The target was holo-[acyl-carrier-protein] synthase from Spirochaetia.

Target sequence: MIYGIGVDIVDIERMNDSHMTPFVINRLFHPVEIENIPQQGKEAYLASRFAAKEAFVKALHTGFRKIAPRDICVVNDELGRPHYIFSDNVKDLLPKNLTSIHLSISHEKHIAIAYTVIEASM

Starting binder sequence: DEEDIKDFMVIADMLGKDYKQNYKLMKELYKKSKKSKKLKKEFKEVFNIDKGDEQSKELKKVLQ

All structures and binding effects described here were computed, not measured.

The first mutant combined K to V at position 6, D to M at position 7 and N to Y at position 22. It was predicted to bind far worse than the starting design, which remained the parent. Binder K6, D7 and N22 had hydrogen-bonded to target S18, T21 and the F64/I67 backbone, respectively. Losing these polar side chains may have mattered, but the mutant could not be docked reliably.

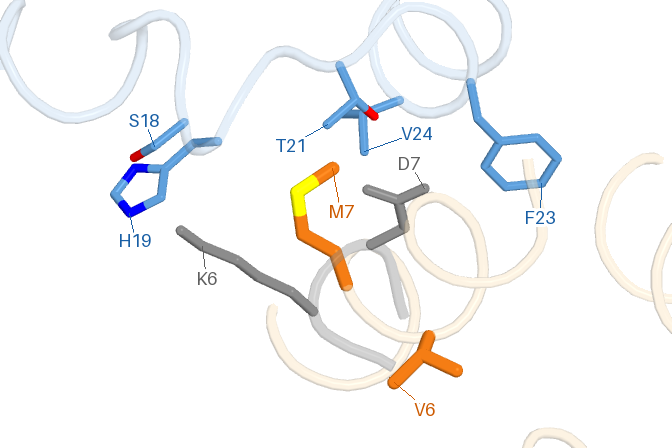
Positions 6 (K to V) and 7 (D to M), overlaid on the parent's pose near target S18, T21 and F23, with old side chains gray, new ones orange and target residues blue. Here and below, any dashes link polar atoms that lie close in one sampled model; the description keeps to bonds found in a majority of the models.

Replacing I with L at position 11 and M with L at position 14 weakened predicted binding. In the parent's first helix, I11 lay against target F23, V24 and R27, and M14 against target R14, M15, L28 and F50. Both replacements kept the hydrophobic character but changed the shape. The mutant's placement was uncertain, and neither could be blamed individually.

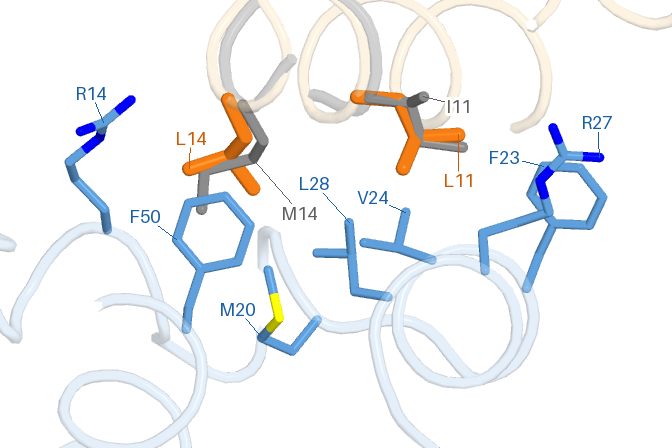
Positions 11 (I to L) and 14 (M to L) with target F23, V24, R27, L28 and F50.

N to F at position 22, made alone, gave a large predicted loss and no dependable model of the complex. An aromatic ring on the second helix could not reproduce the amide's hydrogen bonds to the target backbone, which may also have hurt the earlier Y mutant.

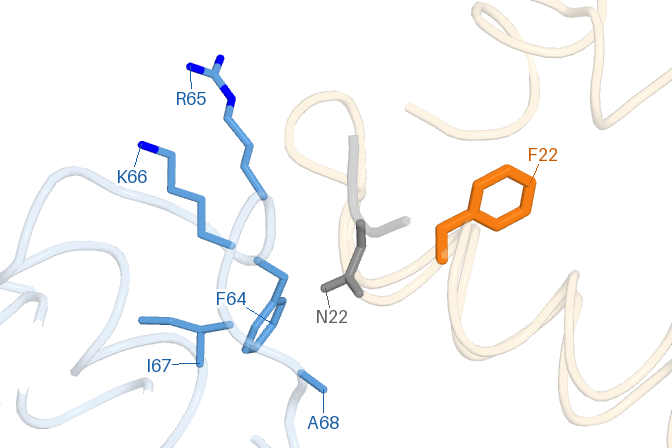
Position 22 (N to F), overlaid on the parent's pose beside target F64 to A68.

The next mutant carried I to L at position 11, G to P at position 52 and Q to N at position 64. Predicted binding was far stronger, and it became the parent. L11 kept the contacts of I11 and added target L28. P52, in the fourth helix, rested on target R65, where glycine had made no lasting contact. Position 64 stayed off the interface. The binder also shifted, bringing its L15 against target L28 and F50. Better hydrophobic packing plausibly contributed, though no replacement was isolated.

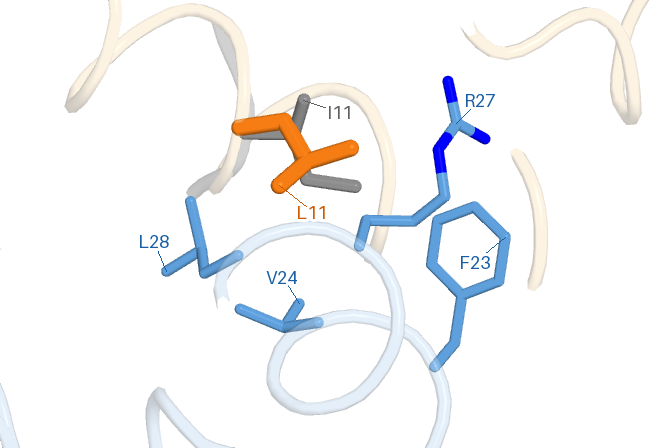
Position 11 (I to L) with target F23, V24, R27 and L28.

With D to N at position 7 and F to L at position 47, the binder was predicted to bind better, and both were carried forward. N7 kept the hydrogen bond to target T21 and the contact with F23, but no longer packed against T21 or V24. L47, in the third helix, still met target F23, and binder K51 gained contact with target K66. A neutral amide may suit the nonpolar surroundings of position 7 better than a carboxylate, but the two effects were not separated.

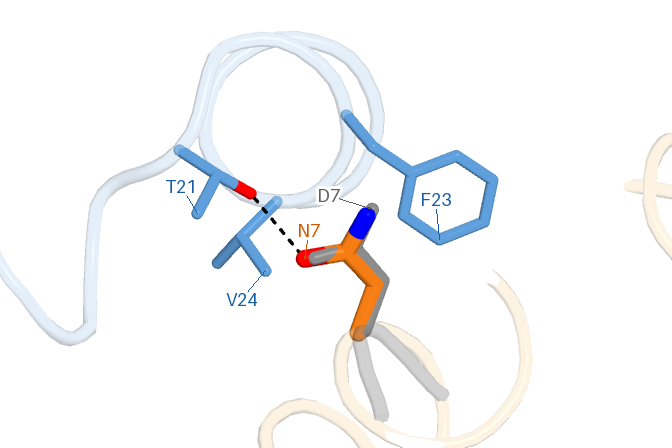
Position 7 (D to N) with target T21, F23 and V24.

A predicted loss followed L to A at position 47. Alanine kept the backbone hydrogen bond to target R27 but no longer reached F23. Binder L11 also lost target F23, although binder F8 gained it, and binder I49 and D50 lost polar contacts with target R27. The position appeared to need a larger hydrophobic side chain.

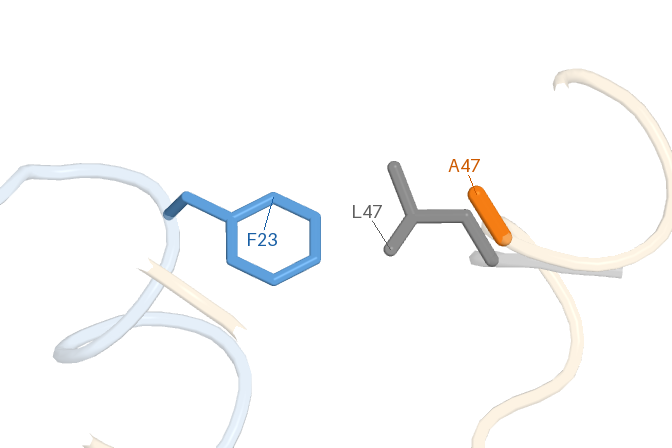
Position 47 (L to A) with target F23.

For K to Q at position 51, predicted binding was much weaker. This loop lysine had formed a salt bridge with target D71 and lain against K66 and N89. No reliable placement emerged, but removal of the positive charge was a likely cause.

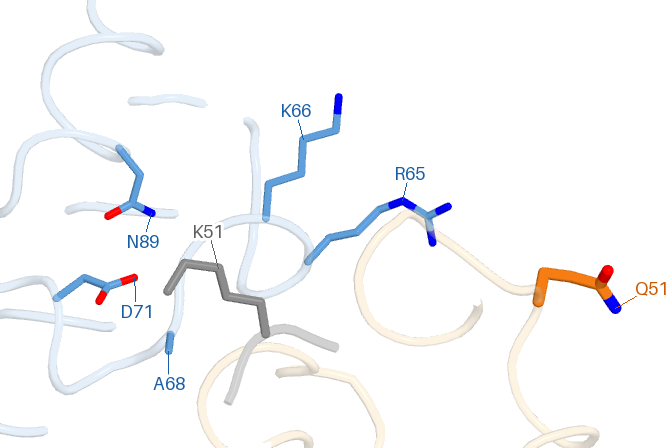
Position 51 (K to Q), overlaid on the parent's pose near target K66, D71 and N89.

M to E at position 14, K to S at position 51 and P to Y at position 52 together produced a large predicted loss. E14 formed a salt bridge with target R14 but gave up M15 and M20, while placing a charge beside L28 and F50. S51 lacked the bridge to target D71 and only grazed R65. Y52 still met target R65, but binder D53 lost its contacts with R65 and K66. The new salt bridge evidently did not offset the other changes.

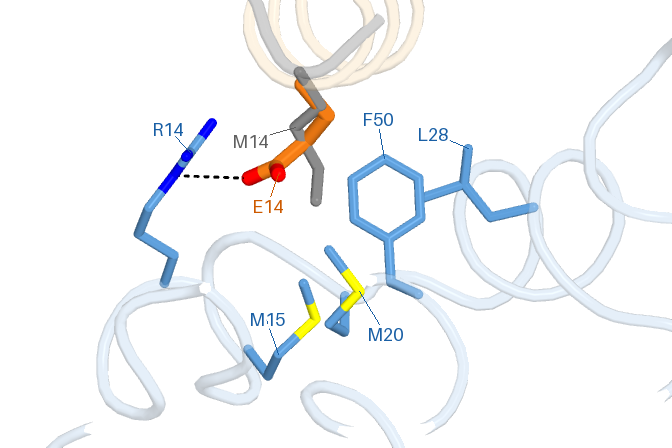
Position 14 (M to E) with target R14, M15, M20, L28 and F50.

A mutant with M to L at position 14, V to I at position 46 and P to G at position 52 was predicted to bind far worse, and its position on the target was unresolved. Binder V46 had made no persistent contact. Branched leucine may fit the target's M15/L28/F50 patch less well than flexible methionine, and glycine removed the ring that had rested on target R65. Either could have contributed.

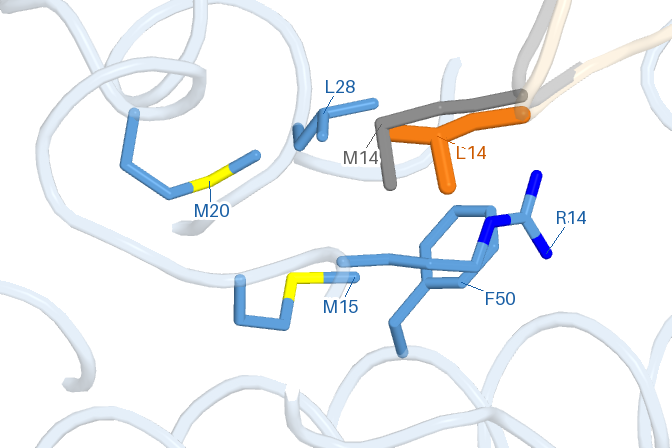
Position 14 (M to L) with target R14, M15, M20, L28 and F50.

Pairing I to V at position 49 with K to Q at position 51 sharply weakened predicted binding. Binder I49 had engaged target R27 only through its backbone. The complex was again poorly defined, and since Q51 alone had caused a large drop, the effect of valine remained unknown.

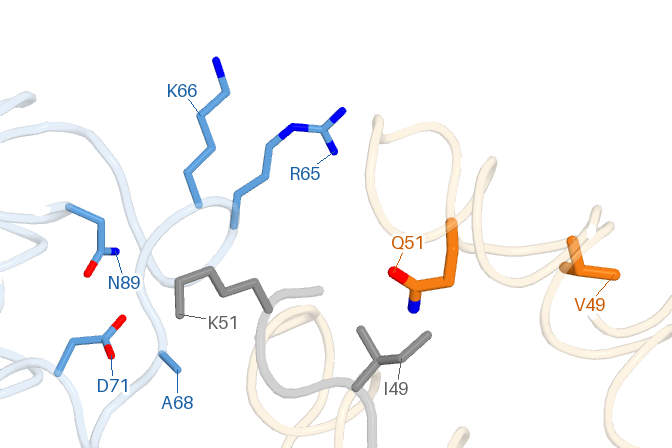
Positions 49 (I to V) and 51 (K to Q), overlaid on the parent's pose near target K66, D71 and N89.

E to D at position 2, combined with K to Q at position 51, gave a large predicted loss with no trustworthy placement. Binder E2 lay outside the interface, so the missing salt bridge to target D71 was again the simplest explanation.

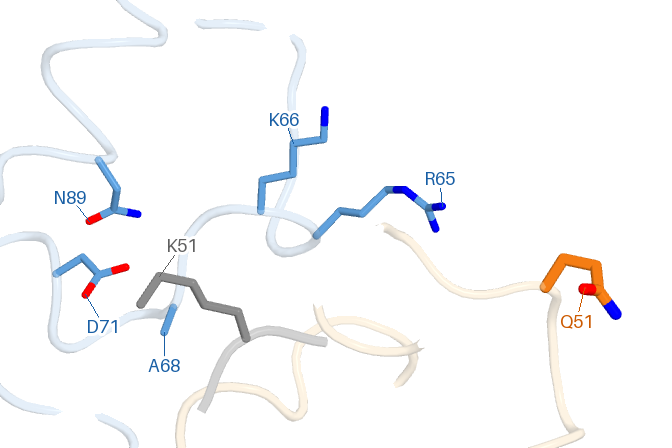
Position 51 (K to Q), overlaid on the parent's pose with target R65, K66, A68, D71 and N89.

After I to E at position 49, the binder was predicted to bind far worse and could not be placed with confidence. The parent's backbone hydrogen bond to target R27 did not explain this. The isoleucine side chain may instead have supported the binder's own loop.

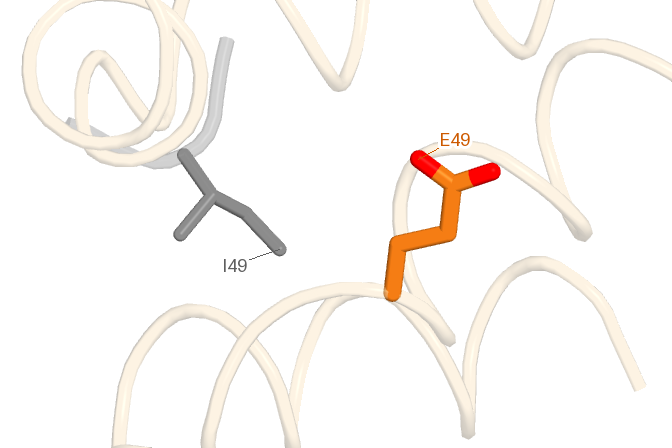
Position 49 (I to E), overlaid on the parent's pose, with no target residue close enough to draw.

V to K at position 10 gave a predicted gain, and this mutant became the parent. Valine had touched target H19 and V24, whereas lysine hydrogen-bonded to the S18 backbone and lay along T21. Binder M14 also gained packing and a backbone hydrogen bond with target R14. These additions apparently outweighed losses elsewhere, including that between binder L11 and target V24.

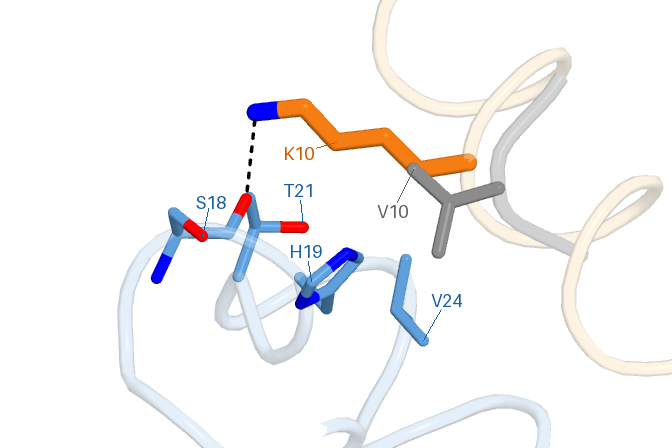
Position 10 (V to K) with target S18, H19, T21 and V24.

Predicted binding was weaker with K to I at position 10 and D to S at position 50. I10 returned to valine's contacts with target H19 and V24, the S18 hydrogen bond disappeared, and binder M14 lost target R14. S50 removed a negative charge near target D71 but only brushed A68, on which aspartate had rested. The result fitted a preference for lysine at position 10, although S50 may have contributed.

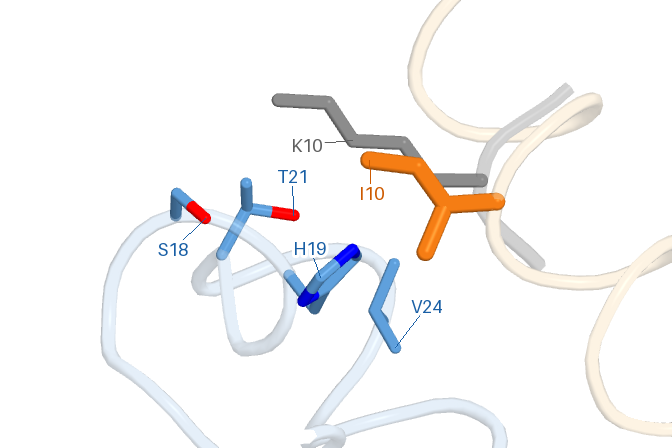
Position 10 (K to I) with target S18, H19, T21 and V24.

D to E at position 13 left predicted binding essentially unchanged, and the parent was retained. Both acidic side chains made only marginal contact with target R14, so the extra length added no interaction.

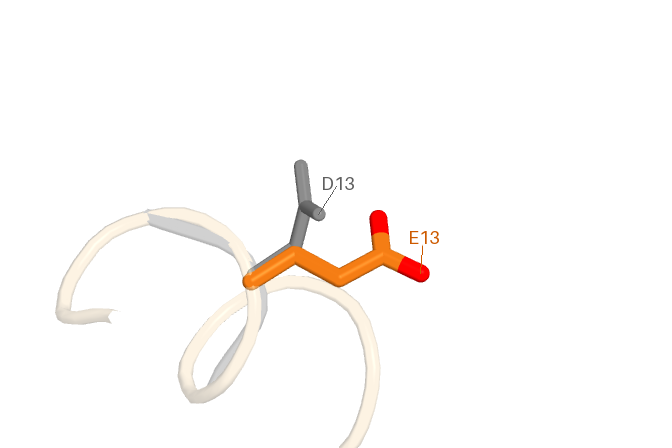
Position 13 (D to E), with no target residue close enough to draw.

M to K at position 14 caused a large predicted loss. Lysine hydrogen-bonded to target H19 and the R14 backbone, and binder D13 gained a salt bridge with R14. However, K14 lost target F50 and brought a positive charge close to R14. As the E and L mutants had also suggested, this patch seemed to favor a long, unbranched, uncharged side chain.

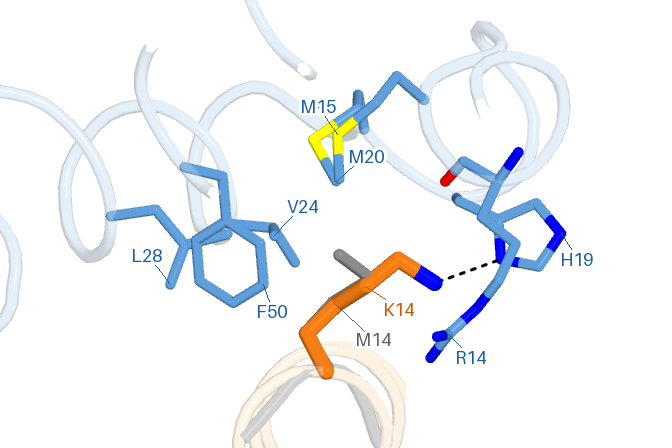
Position 14 (M to K) with target R14, M15, H19, M20, L28 and F50.

The best design was the mutant that introduced K10, which also carried N7, L11, L47, P52 and N64. It was predicted to bind far better than the starting design, with a confidently modelled interface.

Final binder sequence: DEEDIKNFMKLADMLGKDYKQNYKLMKELYKKSKKSKKLKKEFKEVLNIDKPDEQSKELKKVLN

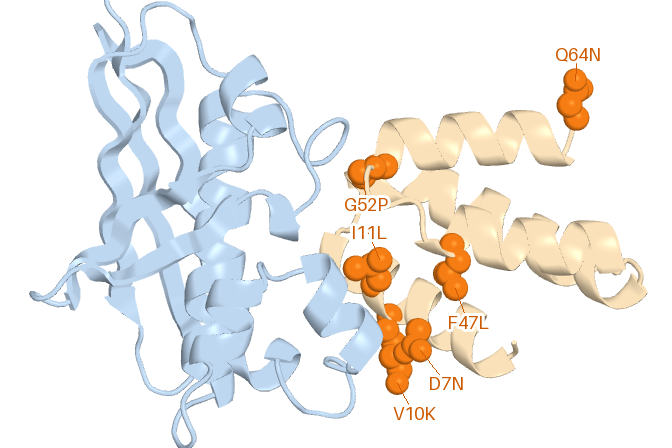
The final complex, with the target pale blue, the binder pale orange and side chains that differ from the start as orange spheres.

Overall, the predictions favored a hydrophobic center, with binder L11, M14 and L15 covering target F23, M15, L28, F50 and F64, and a side chain of leucine's size at position 47 reaching F23. Around it, they favored hydrogen-bonding side chains at binder positions 7 and 10, facing target T21 and S18, and lysine at position 51 to pair with target D71. Binder D18, P52 and D53 held target F64 and R65, while the backbone at binder positions 47 and 49 bonded to target R27. The predictions disfavored a charge at position 14, glutamate at 49, alanine at 47, loss of the charge at 51 and, at least in the starting pose, an aromatic ring at 22.